Scientist: Which surface does this nanobody cover on its target, a bacterial phosphopantetheine-binding protein?

The target is: MNDTPASSTLLAIKNIVARIKRKPELAHSLADTADLIDEVGLDSLEMLQFMLELEESLNILIDFDRLEFSSLRSIQQLAGLLDTMPRRMPATGAV

The starting nanobody is: EVQLVESGGGLVQPGGSLRLSCVGSGRVVLIKDWGWYRQAPGQEPEFLARISLKGDTDYADSVKGRFTISRDLAKSTVYLQMDYLKPEDTAVYYCNAGWLGSSGEAWGQGTQVTVSS

Predicted starting complex, target first:
Amino acid sequence: MNDTPASSTLLAIKNIVARIKRKPELAHSLADTADLIDEVGLDSLEMLQFMLELEESLNILIDFDRLEFSSLRSIQQLAGLLDTMPRRMPATGAV
Amino acid sequence: EVQLVESGGGLVQPGGSLRLSCVGSGRVVLIKDWGWYRQAPGQEPEFLARISLKGDTDYADSVKGRFTISRDLAKSTVYLQMDYLKPEDTAVYYCNAGWLGSSGEAWGQGTQVTVSS
């Protein structure tokens, strides 16, 4: 069994983080429970870029009222939350 | 925790200009939007302007065309440029920041703006 929604979204998160931090190895080395705030250490500019790239890659509109701090402390939890968010119309989400 | 500190208030004549600043400290990465409000004595607080993380802005009708909100994410700072000030703009001006999720917001202590001849 492959290509579950959480698995696909989790990979997108890791790839985007690796690109933003300019550390390609993070795409493979980030734990599924990686903490974006206290471990990866996104700053406000990086967070904006992260959110924009997520919306484009996943073809979603992120609901910032549902994006709780706890979800940013585990990219696995973030992936699960993002999978519940509405899709944009008529996006052609390429990464 | 996020803390906000406003500055730039003062006494100005009608028709004058002021620029308010609001500097954030602490976990500022958690901020999803910033706003400016004001409150005159004996009045309800009044929304003035808001800017989102993505840069979308919203203004109260009472200040459109005179006030401009902006931000500098690298400095964790939001600004309110106030032009063509009128005596009715006299108030304490507050910076506000909304956090990611539904959990709350932060407020500064306020800065006094007085528009008088």

Colleague: A largely helical, hydrophobic patch with acidic residues around it. Every structure here is modelled, and every effect on binding is a computed judgment of the interface, not a measurement. Numbering runs sequentially along each chain.

Scientist: The binder's V29, in CDR1, rests against target I37, D43 and M47. Is binding up, down or flat after V29->I?

Colleague: Down, by prediction, so valine stays. Isoleucine trades target I37 for L42, and binder L100 loses target F64. The extra carbon may shift a snug fit.

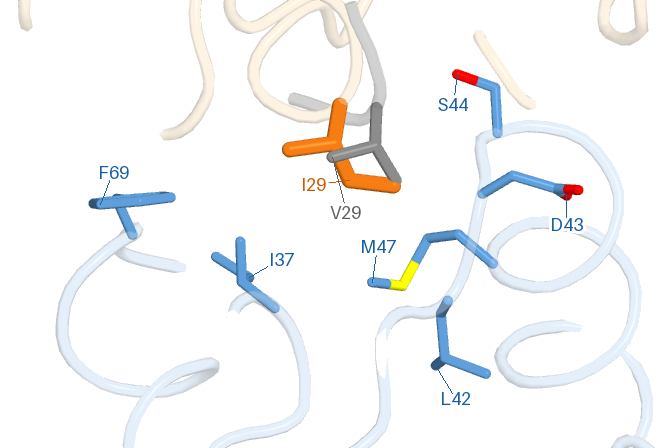
V29->I, with the old side chain gray, the new one orange, and target residues including I37, L42 and M47 blue. Here and below, any dashes link polar atoms that lie close in one sampled model; the text counts only contacts that most of the models share.

Scientist: In CDR1, L30 touches target F69, while W99 in CDR3 has no lasting contact. Is the L30->Y, W99->Y variant likely to gain or lose affinity?

Colleague: It is predicted to gain, and becomes the baseline. Y30 reaches target I37 and L72 as well as F69, while Y99 finds no regular partner. The ring at 30 plausibly covers more hydrophobic surface, though neither mutation is tested alone.

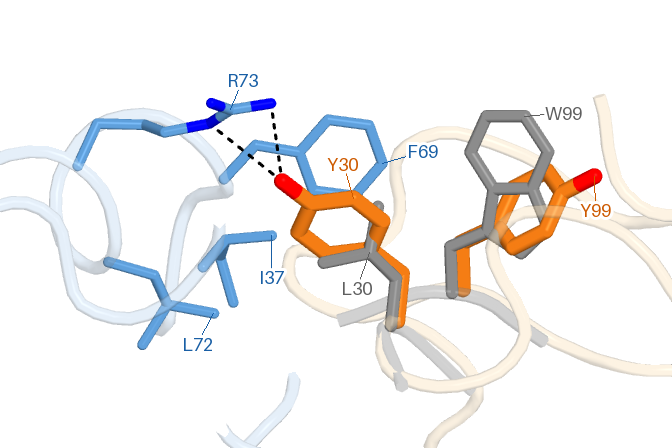
L30->Y and W99->Y with target I37, F69, L72 and R73.

Scientist: G101 in CDR3 makes backbone-to-backbone hydrogen bonds with target F64 and L67. Does G101->Y tighten or loosen binding?

Colleague: Greatly loosened, by the look of the model, so glycine stays. No reliable binding position emerges. A bulky side chain may prevent the backbones from pairing closely.

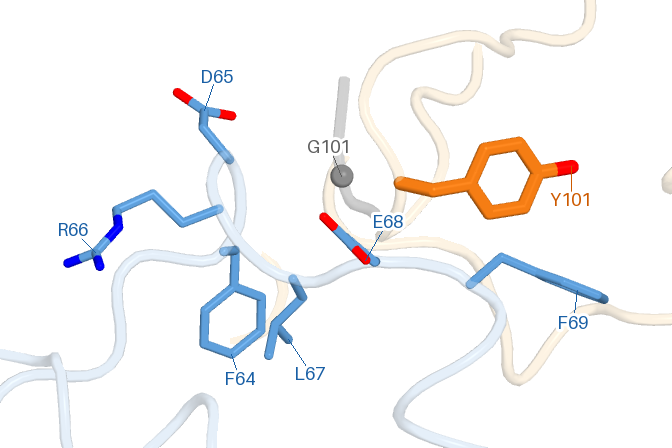
G101->Y beside the target stretch from F64 to F69.

Scientist: V28 in CDR1 only grazes target S44. Up, down or flat with V28->Y?

Colleague: Far down, as computed, and the mutation is dropped. The nanobody's placement becomes uncertain, which losing so faint a contact doesn't explain.

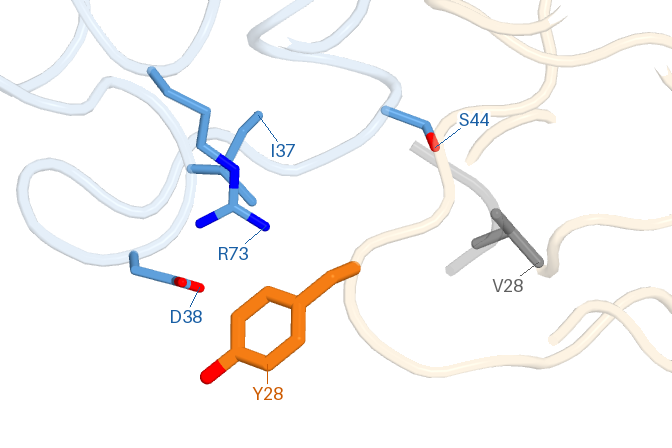
V28->Y overlaid on the baseline pose, with target I37, D38, S44 and R73.

Scientist: S103 in CDR3 has no consistent target partner. Would S103->R gain or lose affinity?

Colleague: A large loss is predicted, so serine remains. The model settles on no trustworthy arrangement, and the contacts offer no reason why.

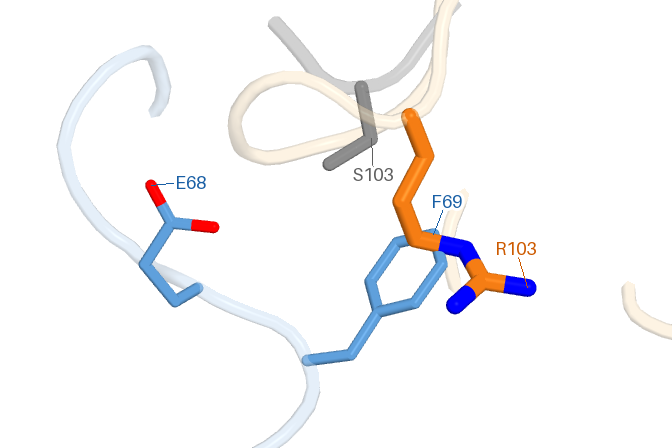
S103->R overlaid on the baseline pose, with target E68 and F69.

Scientist: Binder Y30 lies against target I37, F69 and L72, and L53 in CDR2 against target L48 and F64. With Y30->W and L53->V, is binding tighter or looser?

Colleague: Much looser in the prediction, with no dependable pose, and neither is kept. Tryptophan could be too large, valine too short, or both.

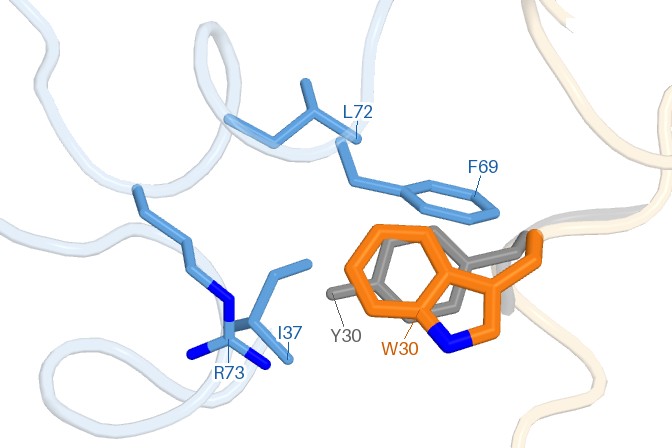
Y30->W with target I37, F69, L72 and R73.

Scientist: K54 in CDR2 touches target L52 and F64 and forms a salt bridge with E55. Is binding up, down or flat after K54->Y?

Colleague: Up, in the model, making this the baseline. Y54 contacts target L48, M51, L52, E55 and F64, and hydrogen-bonds to E55. The ring seems to suit this hydrophobic patch, and its hydroxyl the acidic edge. That apparently outweighs losing both the salt bridge and a hydrogen bond from binder S102 to target D65.

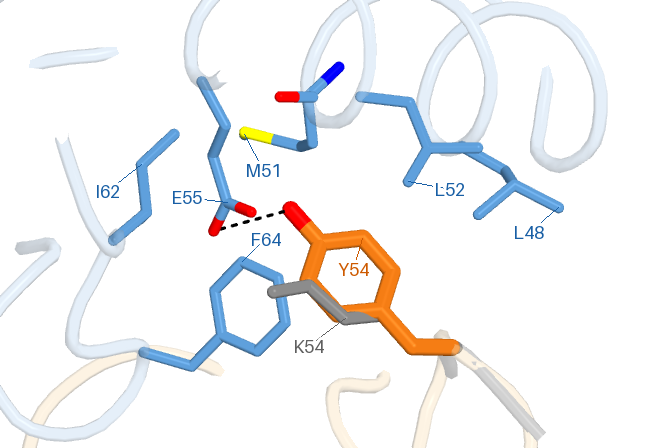
K54->Y with target L48, M51, L52, E55 and F64.

Scientist: Binder V29 still meets target I37, D43 and M47. Y30 meets target I37, F69 and L72, and in this baseline hydrogen-bonds to R73. Should V29->I with Y30->F gain or lose affinity?

Colleague: The expectation is a loss, so the baseline holds. I29 swaps target M47 for S44, and F30 retains only F69. The hydroxyl may help anchor the ring, but V29->I is already unfavorable alone, so the share due to F30 is unclear.

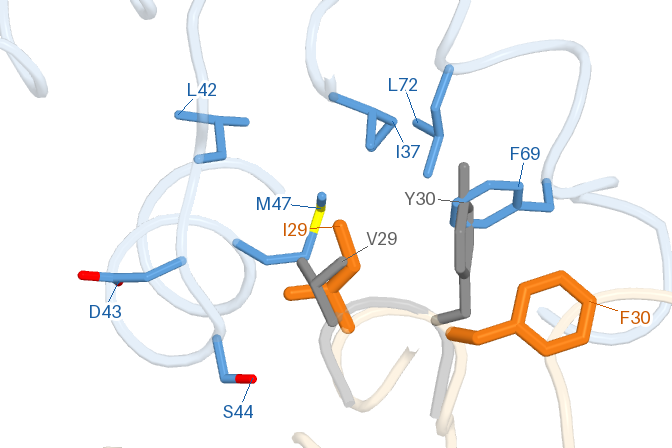
V29->I and Y30->F with target I37, S44, M47, F69 and L72.

Scientist: Binder Y54 covers the patch around target M51 and E55, and G101 pairs with the target backbone. Do Y54->T and G101->N tighten or loosen binding?

Colleague: They loosen it sharply, going by the prediction, and both are discarded. The complex has no well-defined arrangement. Threonine probably cannot span the ring's patch, and asparagine may strain the pairing, but the effects can't be separated here.

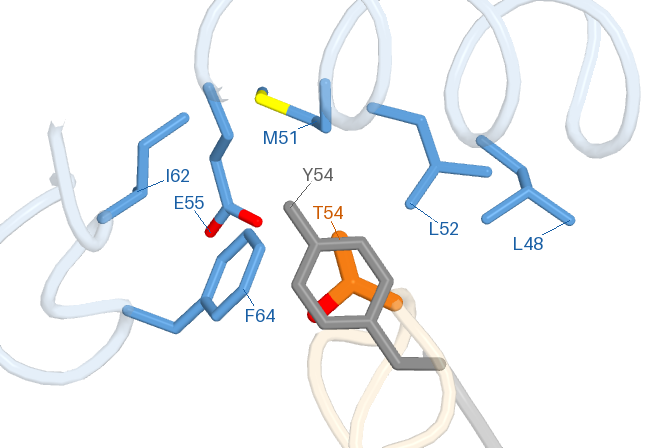
Y54->T with target L48, M51, L52, E55 and F64.

Scientist: K32 in CDR1 leans on target F64 and forms a salt bridge with D65, while binder L53 touches target L48 and F64. Up, down or flat for K32->R with L53->S?

Colleague: Steeply down, by computation, so neither carries forward. No convincing pose remains. A small, polar serine would plausibly leave hydrophobic surface uncovered, though arginine may contribute.

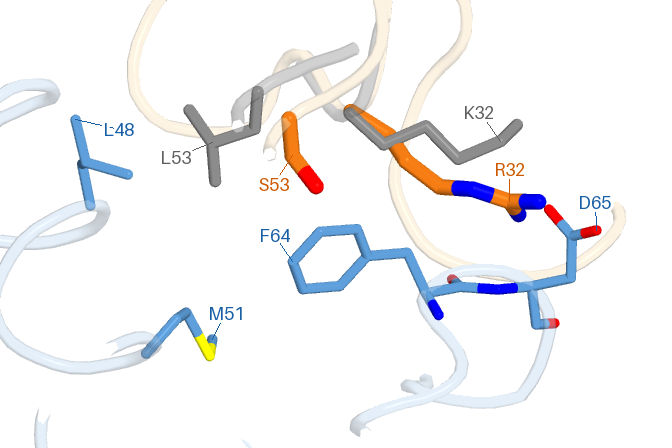
K32->R and L53->S overlaid on the baseline pose, with target L48, M51, F64 and D65.

Scientist: And K32->R alone, replacing that same lysine at target F64 and D65: a gain or loss of affinity?

Colleague: A predicted loss, though a smaller one, and lysine stays. Arginine keeps both the packing and the salt bridge, so the contacts don't explain it. The comparison suggests that L53->S adds harm in the double variant.

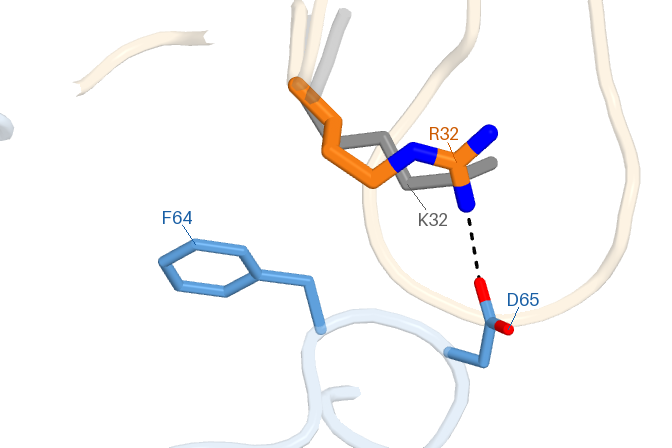
K32->R with target F64 and D65.

Scientist: Take binder Y54 again, bonded to target E55 amid hydrophobic neighbors, and G101, paired with target F64 and L67. Tighter or looser with Y54->R and G101->R?

Colleague: Far looser, as modelled, leaving the baseline unchanged. The nanobody cannot be placed with confidence. Any attraction to the target's acids seemingly fails to make up for replacing the ring, the glycine or both.

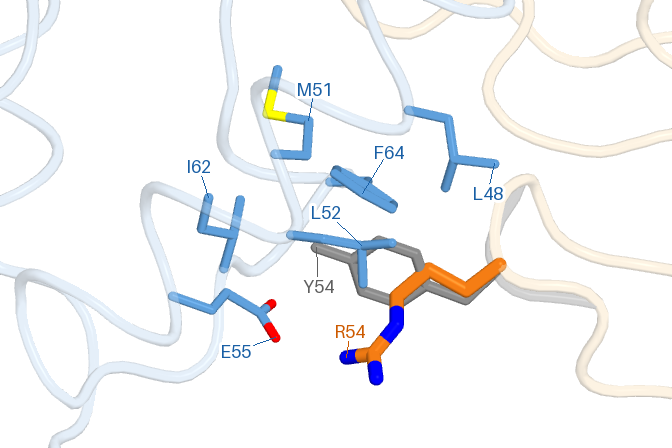
Y54->R overlaid on the baseline pose, with target M51, L52, E55 and F64.

Scientist: What about Y54->I by itself, where tyrosine spans target L48, M51, L52, E55 and F64: up, down or flat?

Colleague: Down, the prediction says, so tyrosine is retained. Isoleucine keeps target L48, L52 and F64 but misses M51 and E55. Binder L53 also loses target F64, and binder L100 loses target L67. Hydrophobicity alone appears insufficient without tyrosine's reach and hydrogen bond.

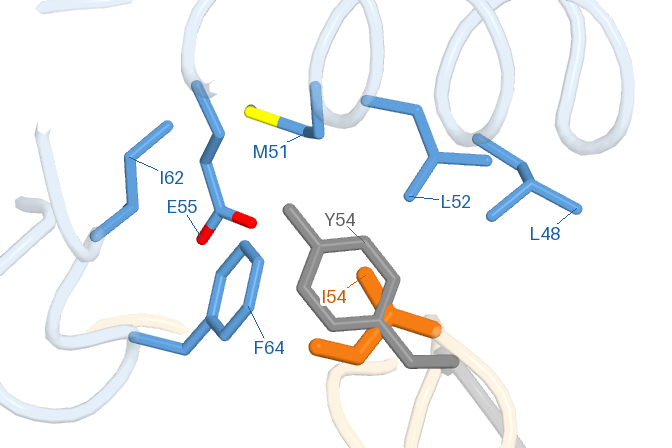
Y54->I with target L48, M51, L52, E55 and F64.

Scientist: In this baseline, binder Y99 rests on target F69, and G101 bonds to the backbone of target F64 and L67. Is Y99->L with G101->N likely to gain or lose affinity?

Colleague: Likely to lose, according to the model, so both are set aside. L99 merely brushes F69, and N101 keeps the backbone bond to F64 but not to L67. Either weakened contact could be responsible.

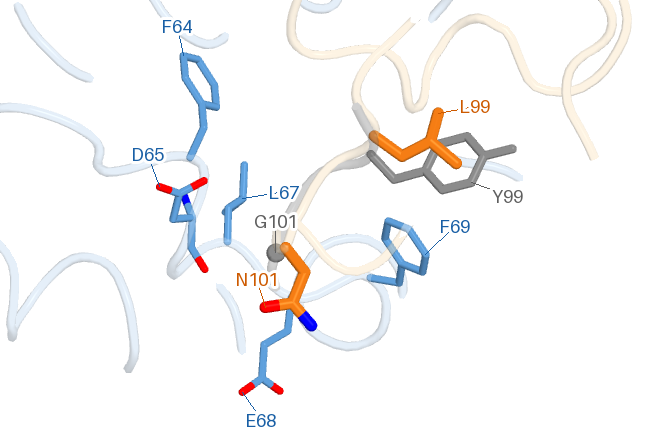
Y99->L and G101->N with target F64, L67 and F69.

Scientist: In CDR3, L100 sits against target F64 and L67, and S102 skims target D65 and E68. With L100->M and S102->G, is binding tightened or loosened?

Colleague: Tightened, by the look of the prediction, and this becomes the baseline. M100 packs against F64 alone, and G102 lightly touches F64 and D65, so the contacts don't account for the gain. Added flexibility from either mutation might let the loop settle better.

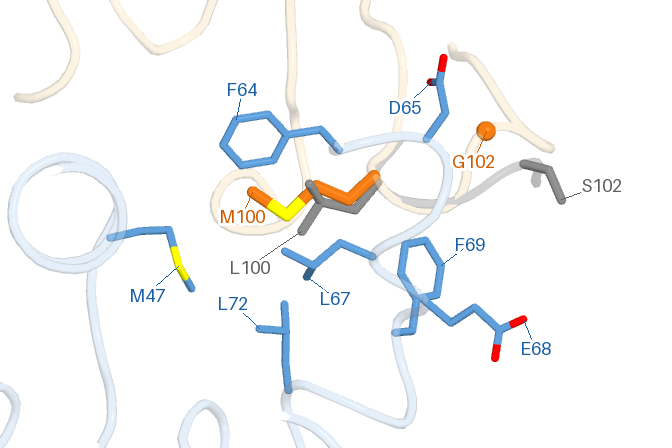
L100->M and S102->G with target F64, D65, L67 and E68.

Scientist: Binder V28 hardly reaches target S44, and G102 just brushes target F64 and D65. Up, down or flat after V28->F with G102->Y?

Colleague: Down, as computed, and neither is adopted. Binder F28 and V29 both gain backbone hydrogen bonds to target S44, while Y102 only grazes D65. Bulk at either position may cost more than those bonds return.

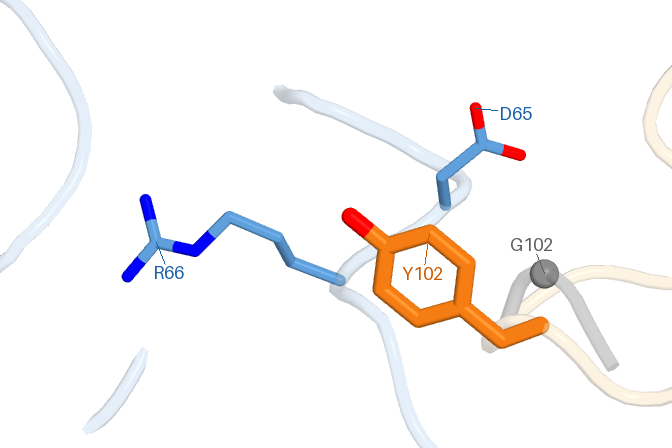
G102->Y with target D65 and R66.

Scientist: Which design comes out best overall?

Colleague: The one carrying L30->Y, K54->Y, W99->Y, L100->M and S102->G. It is predicted to bind far better than the start, with a confidently modelled interface.

Its sequence is: EVQLVESGGGLVQPGGSLRLSCVGSGRVVYIKDWGWYRQAPGQEPEFLARISLYGDTDYADSVKGRFTISRDLAKSTVYLQMDYLKPEDTAVYYCNAGYMGGSGEAWGQGTQVTVSS

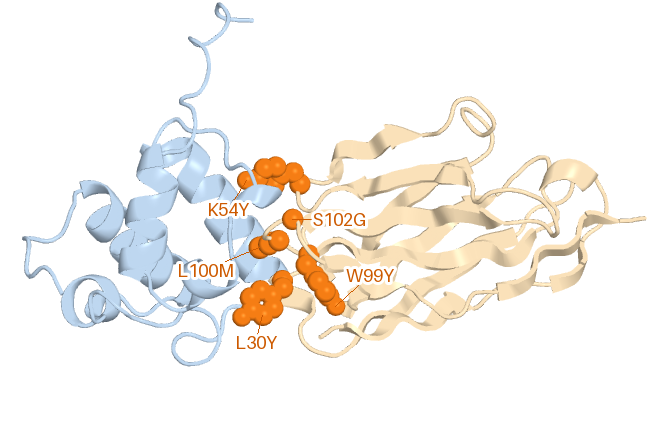
The final complex, with the target pale blue, the binder pale orange and side chains that differ from the start as orange spheres.

Scientist: So what does this target want from a binder?

Colleague: The predictions favor tyrosines that cover hydrophobic surface and hydrogen-bond at its edge. Binder Y54 does this around target M51 and E55, and Y30 around target F69 and R73, though only Y54's benefit is isolated. They also favor valine at binder position 29, lysine at 32 facing target D65, leucine at 53, and glycine at 101 for backbone pairing. Binder Y99 and M100 add packing on target F69 and F64 respectively, with a small G102 nearby, and framework L73 covers target L45 and L48.

They argue against bulky replacements at binder positions 28, 101 and 103, and possibly 102, and against shortening 53 or removing the ring at 54. Even conservative swaps such as V29->I and K32->R are predicted to weaken binding, so shape seems to matter here along with chemistry.